# Shaping a helical minibinder against a DM13 domain

The starting design is a 79-residue minibinder that lays its second and third helices against loops and strands of a DM13 domain-containing protein from Rhabditida. All structures and binding effects described here are computed by a model rather than measured.

Target sequence: MGIQKYLTAIPLNSTLAPQPFCCITNPGSPWRGVIGKHYEAATEPIEVLDAKTILLPGFRFKGTQPPDGWIYTGKGAINQNTGKKAMVLGRDEPGHHCALHEDYDGSKDLVARLADDQTIYDIDFISIFCYQYDVNFGHISFQLDPENNPVPAFIPPVSSRPLPKIQPGPHC

Starting design: NLANLTPAELIEIAKEEKEIIIKKVENIENIEEEKAYFSKMMKQFLKYADEQDDVELVEALLKVGKELNERLAEIRKRQ

At the centre, binder L62 sits among target Y39, P67, Y133, V135 and F137. From helix 2, binder F38, M42, K43 and L46 gather around target Y133, and K43 also hydrogen bonds to target Q80.

On one flank, binder V55, V58 and E59 surround target H38, with E59 supplying a hydrogen bond, while binder D53 forms a salt bridge with target K37. On the other, binder K66 hydrogen bonds to the backbone of target T64 and P66, and binder N69 to target Q132.

## Helix 3 and its neighbours

The first design makes the binder replacements L62→F and K66→N. Predicted affinity falls sharply. The phenylalanine keeps the leucine's partners and adds target C130. The shorter asparagine trades the lysine's hydrogen bonds for one to the backbone of target Q65, and rests only against P67. Crowding at the centre or poorer coverage of this loop could be responsible.

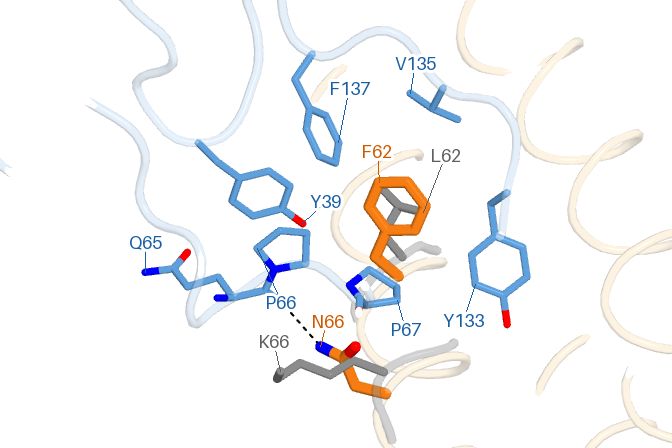
L62→F and K66→N near target Y39, Q65, P67 and Y133, with old side chains in gray, new ones in orange and target residues in blue. The close-ups each come from a single predicted structure, whose polar contacts are dashed; the text goes by what most predictions agree on, which may be fewer bonds.

Next, L46→F with V55→D is predicted to be strongly deleterious. Originally, binder L46 lies against target Y133 and V135, and binder V55 against target K37 and H38. The variant cannot be placed reliably, so added bulk and a charge at a nonpolar position are only possible explanations.

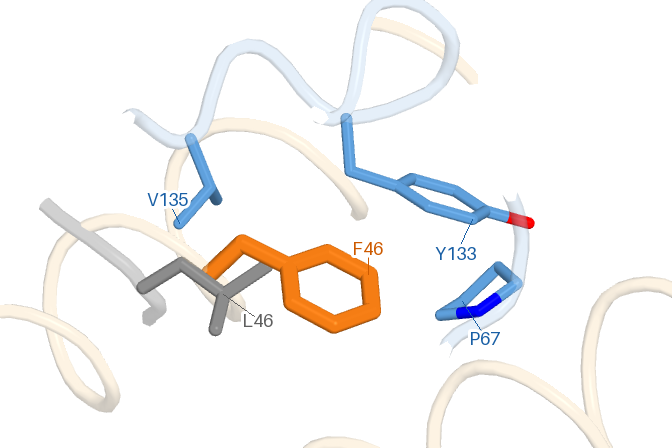
L46→F beside target P67, Y133 and V135.

With V58→Q and N69→D, predicted affinity drops steeply. The valine touched target H38, and the asparagine hydrogen bonded to target Q132. No dependable binding arrangement emerges, leaving the fate of both contacts unknown.

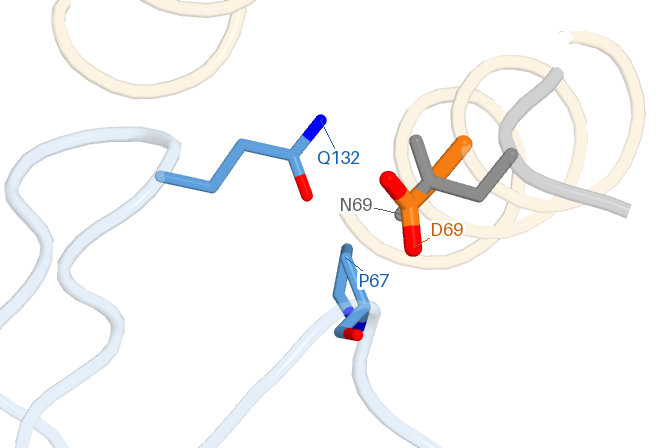
N69→D, overlaid on the earlier design's pose, near target P67 and Q132.

Combining V55→A and K66→I lowers predicted affinity. Alanine leaves target K37 and only grazes H38. Isoleucine still covers target Q65, P66 and P67, but its side chain cannot hydrogen bond to their backbone. Binder L62 also loses target V135, and a new salt bridge from binder D50 to target K37 apparently fails to compensate.

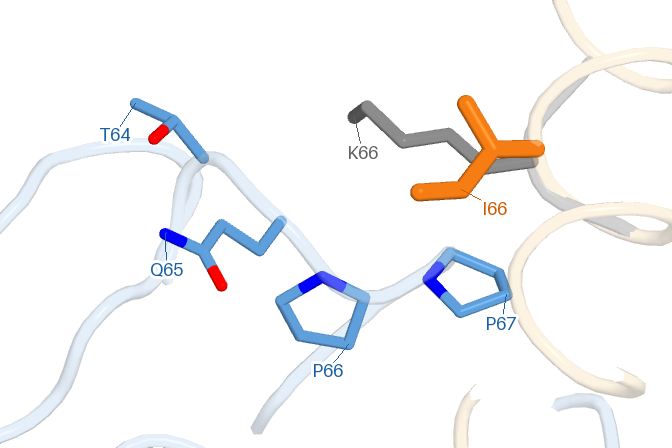
K66→I along target T64, Q65, P66 and P67.

The pair L46→V and L62→M is predicted to be neutral. Valine keeps target V135 but gives up Y133, which binder S39 now touches. Flexible methionine retains all of the central leucine's partners, suggesting that it fits the same hydrophobic space. The starting design remains the best design so far.

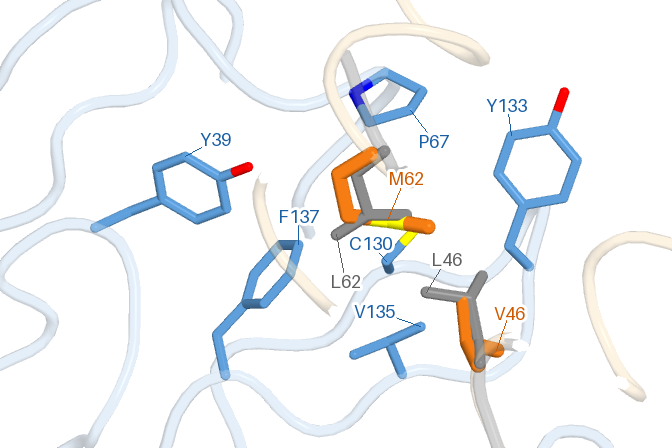
L62→M and L46→V among target Y39, P67, Y133, V135 and F137.

When G65→Y accompanies K66→R, predicted affinity falls a long way. Tyrosine presses against target P67 and Y133, which glycine scarcely reached, and arginine bonds to the backbone of target T64 and Q65 instead of T64 and P66. Meanwhile, binder F38 loses target Y133 and binder K43 loses target D134. The added bulk may disturb the seating of helix 2.

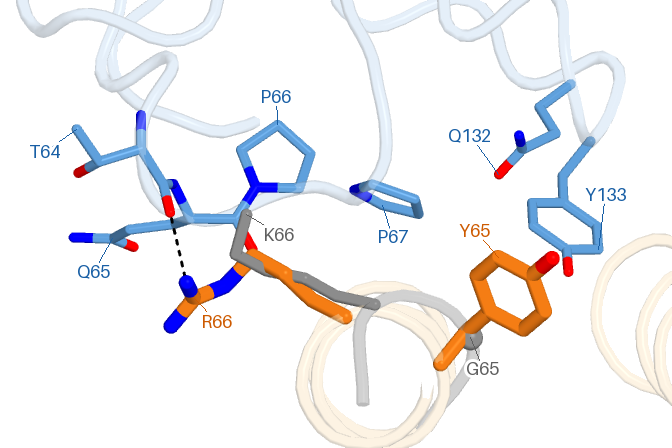
K66→R and G65→Y beside target T64, Q65, P66, P67 and Y133.

A design carrying E59→F and L62→Y is predicted to be highly deleterious. Phenylalanine stays against target H38 and Y39 without the glutamate's hydrogen bond. Tyrosine bonds to H38 instead, but loses target Y133, and the salt bridge to target K37 disappears. A hydrogen bond from a different position apparently does not offset these disruptions.

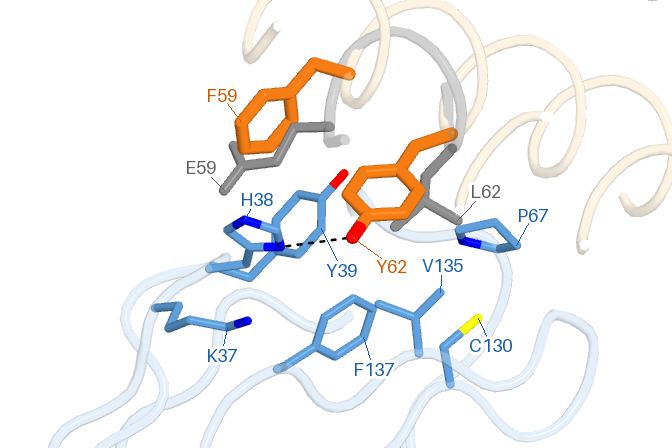
L62→Y and E59→F with target H38, Y39, P67, V135 and F137.

## Helices 1 and 2 beyond the contact surface

The next replacements are I21→V and K35→E. Predicted affinity rises. Neither position has a persistent target contact before or after, so the contacts do not explain the gain, although internal packing or overall charge might. This becomes the best design so far, and both replacements are carried forward.

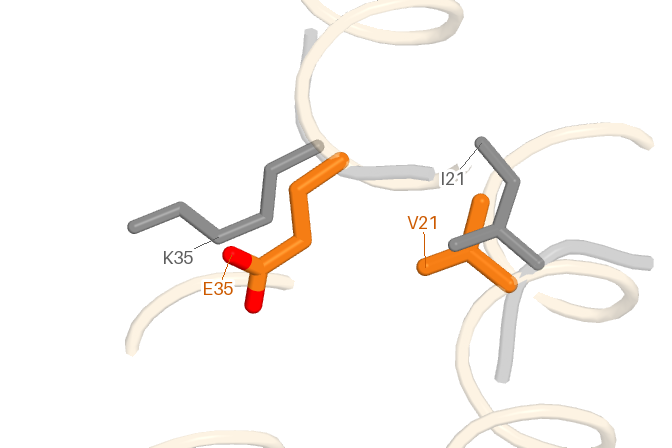
I21→V and K35→E, with no target residue near enough to show.

## Around target H38 and Y133

Introducing L46→A and K77→A leaves predicted affinity essentially unchanged, and neither is kept. Binder position 77 has no lasting target contact, while A46 only brushes target Y133 and V135. The leucine's fuller contact there therefore seems dispensable.

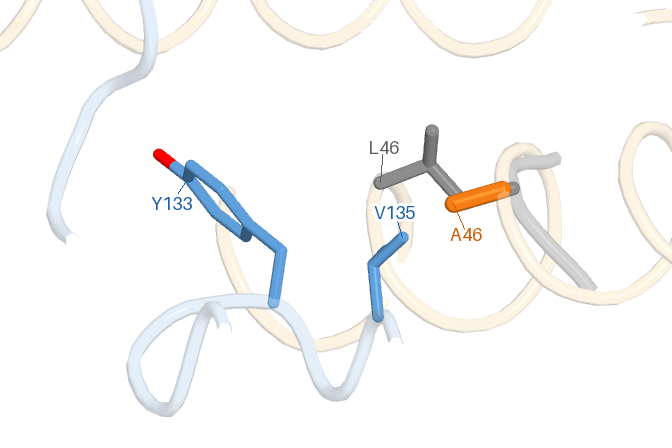
L46→A next to target Y133 and V135.

Together, D53→E and E59→I are predicted to be deleterious. The longer acid at position 53 loses the salt bridge to target K37. Isoleucine preserves contact with target H38 and Y39 but cannot hydrogen bond to the histidine. Either lost polar interaction could account for the decline.

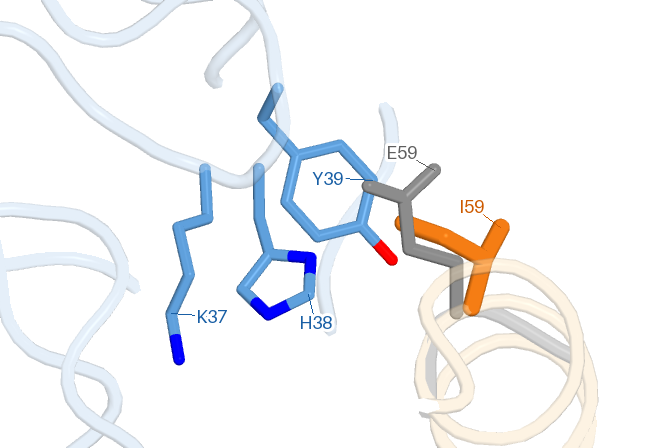
E59→I facing target K37, H38 and Y39.

With V55→P and K77→A, predicted affinity falls markedly. The binder shifts, and proline holds neither of the valine's partners, target K37 and H38. Since K77→A was tolerated earlier, proline is the likelier cause, perhaps because its constrained backbone alters the start of helix 3.

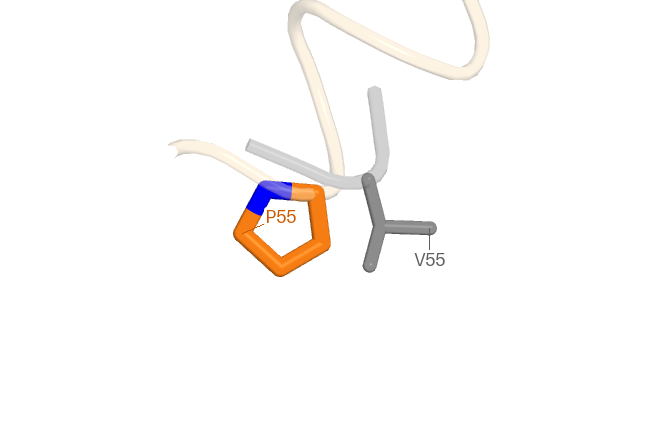
V55→P, with the old binder overlaid on the new pose and no target residue within drawing range.

The combination of L46→H and V58→I is predicted to be strongly deleterious. The binder moves, with position 46 losing target Y133 and V135, and position 58 losing target H38. A polar ring may suit position 46 less well than small aliphatic groups do, but this design cannot separate the two replacements.

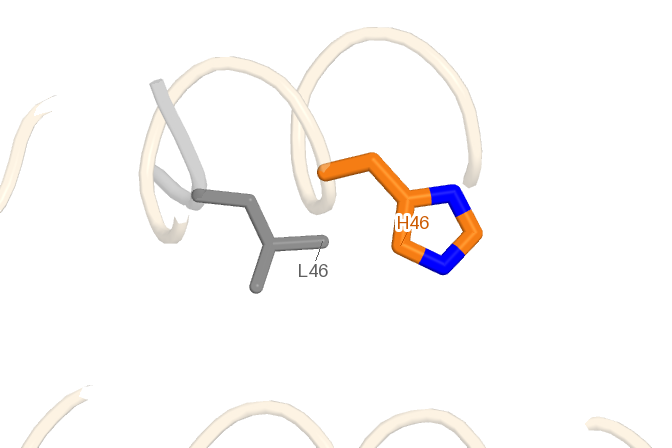
L46→H, with the old binder superimposed on the new pose and no target residue nearby.

Pairing E59→A with K77→A brings a large fall in predicted affinity. Binder A59 no longer engages target H38 or Y39, and binder L62 loses target V135. Position 77 remains out of contact, so removal of the glutamate is the more plausible cause.

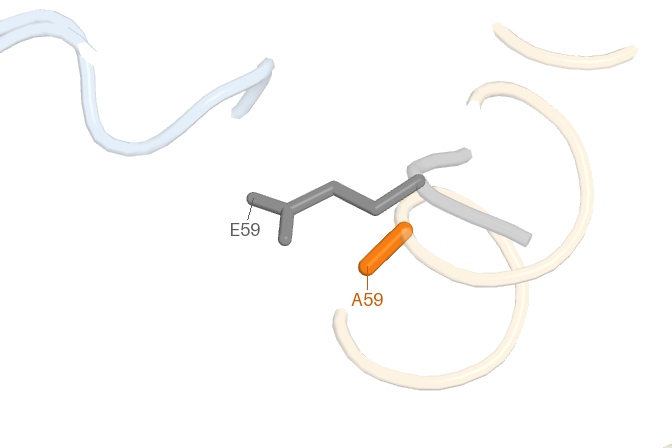
E59→A, with the old binder placed on the new pose and no target residue close enough to appear.

For D53→E with L62→M, the predicted effect is neutral, and neither is retained. Methionine keeps the central contacts and adds target C130, while the salt bridge to target K37 is lost. This suggests that the bridge is optional, and that E59→I was the costlier partner of D53→E earlier.

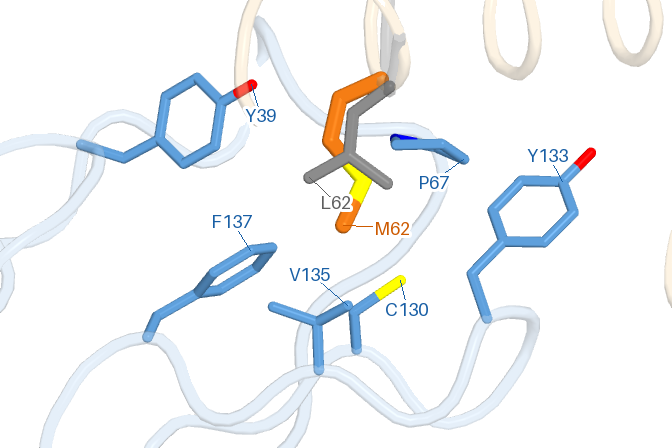
L62→M amid target Y39, P67, C130, Y133, V135 and F137.

After K43→L and E59→S, predicted affinity falls. Leucine stays on target Y133 but loses the hydrogen bond to target Q80. Serine, although polar, seems too short to bond to target H38, and makes only glancing contact with it and Y39.

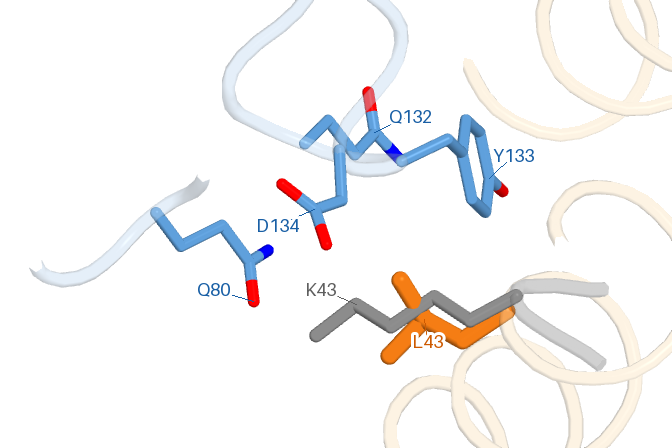
K43→L near target Q80, Q132, Y133 and D134.

A design with S39→A and E59→N is predicted to be neutral and is not carried forward. Alanine settles against target Y133, which serine only skimmed. Asparagine gives up the glutamate's packing but keeps the hydrogen bond to target H38. Every other replacement tried at position 59 lacks this bond and accompanies a decline, suggesting that the bond matters more than the charge.

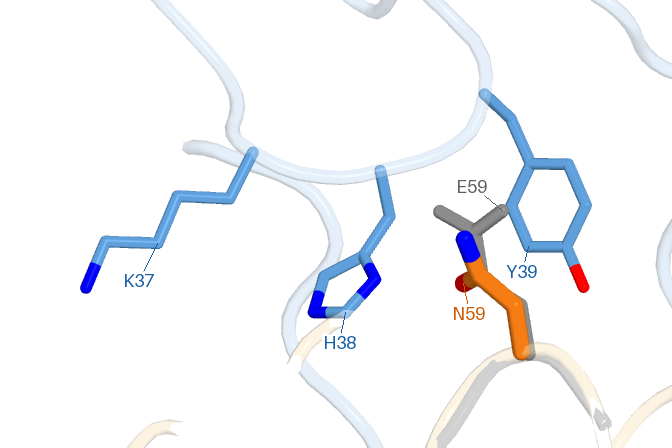
E59→N beside target K37, H38 and Y39.

With K43→M and D53→G, predicted affinity holds level, so the best design so far stands. Methionine lies against target Y133 and D134 without bonding to Q80. Glycine loses target K37, but binder D50 takes over the salt bridge, and binder S39 meets target Y133. Neither original polar contact appears essential, though the new contacts may compensate.

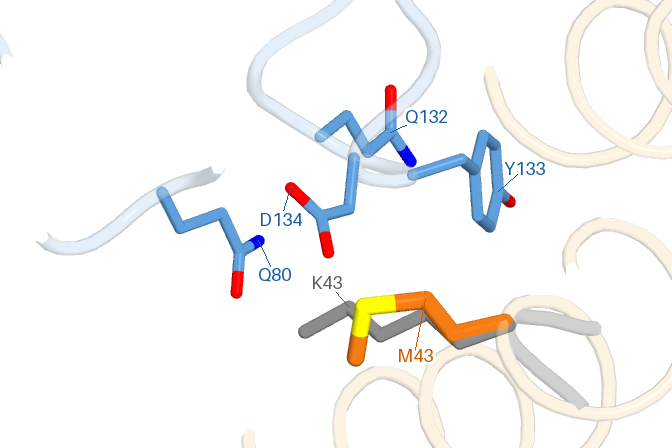
K43→M with target Q80, Q132, Y133 and D134.

The replacements I28→G and V58→I are predicted to be beneficial, and both are kept. Binder position 28 lies in a loop with no sustained target contact. Isoleucine at 58 rests against target H38, as valine did. Its extra carbon may improve the fit, or glycine may relax the loop, but neither effect is isolated. The result also points toward L46→H as the problem in the earlier design containing V58→I.

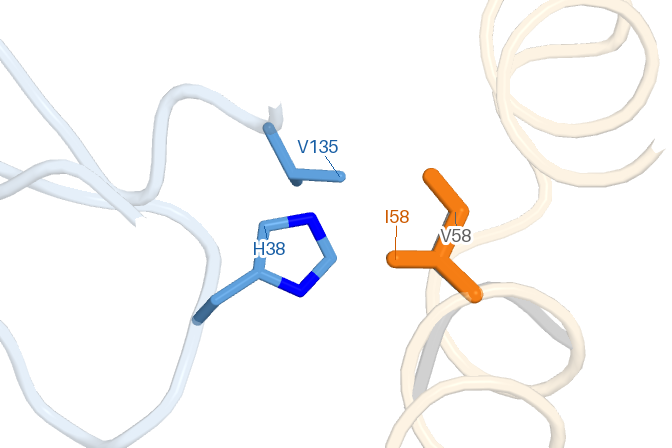
V58→I near target H38 and V135.

## The whole interface

The best design overall carries I21→V, I28→G, K35→E and V58→I. Its predicted affinity is far above that of the start, and its confidently modelled interface preserves nearly all the original contacts.

Final design: NLANLTPAELIEIAKEEKEIVIKKVENGENIEEEEAYFSKMMKQFLKYADEQDDVELIEALLKVGKELNERLAEIRKRQ

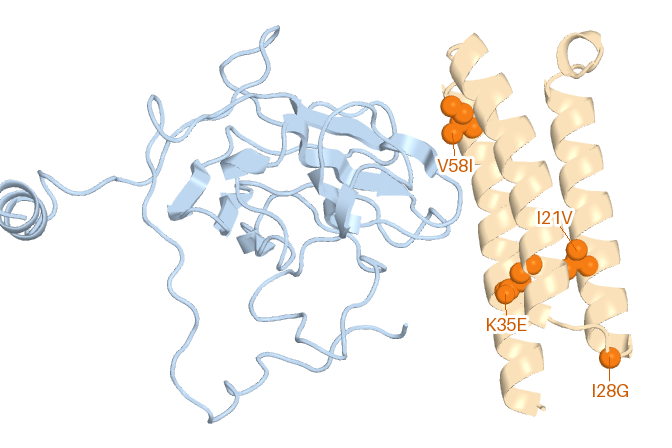
The final complex, with the target in pale blue, the binder in pale orange and side chains that differ from the start as orange spheres.

Because replacements came in pairs, preferences at single positions are inferences. The predictions favor leucine or methionine at binder position 62, in the target's central hydrophobic patch. Around target H38, they favor a hydrogen-bonding glutamate or asparagine at binder position 59, valine at 55, and isoleucine or valine at 58. On the opposite flank, they favor keeping binder K66 against the target's T64–P67 loop and binder N69 beside target Q132.

Around target Y133, binder F38 and M42 supply hydrophobic contacts but were never varied. Binder position 43 accepts lysine or methionine, and 46 accepts leucine, valine or alanine. The salt bridge from binder position 53 appears expendable, while positions outside the interface are worth exploring.

The predictions disfavor designs that put aromatic rings at binder positions 46, 62 or 65, place proline, aspartate or alanine at 55, or remove the hydrogen bond between position 59 and target H38.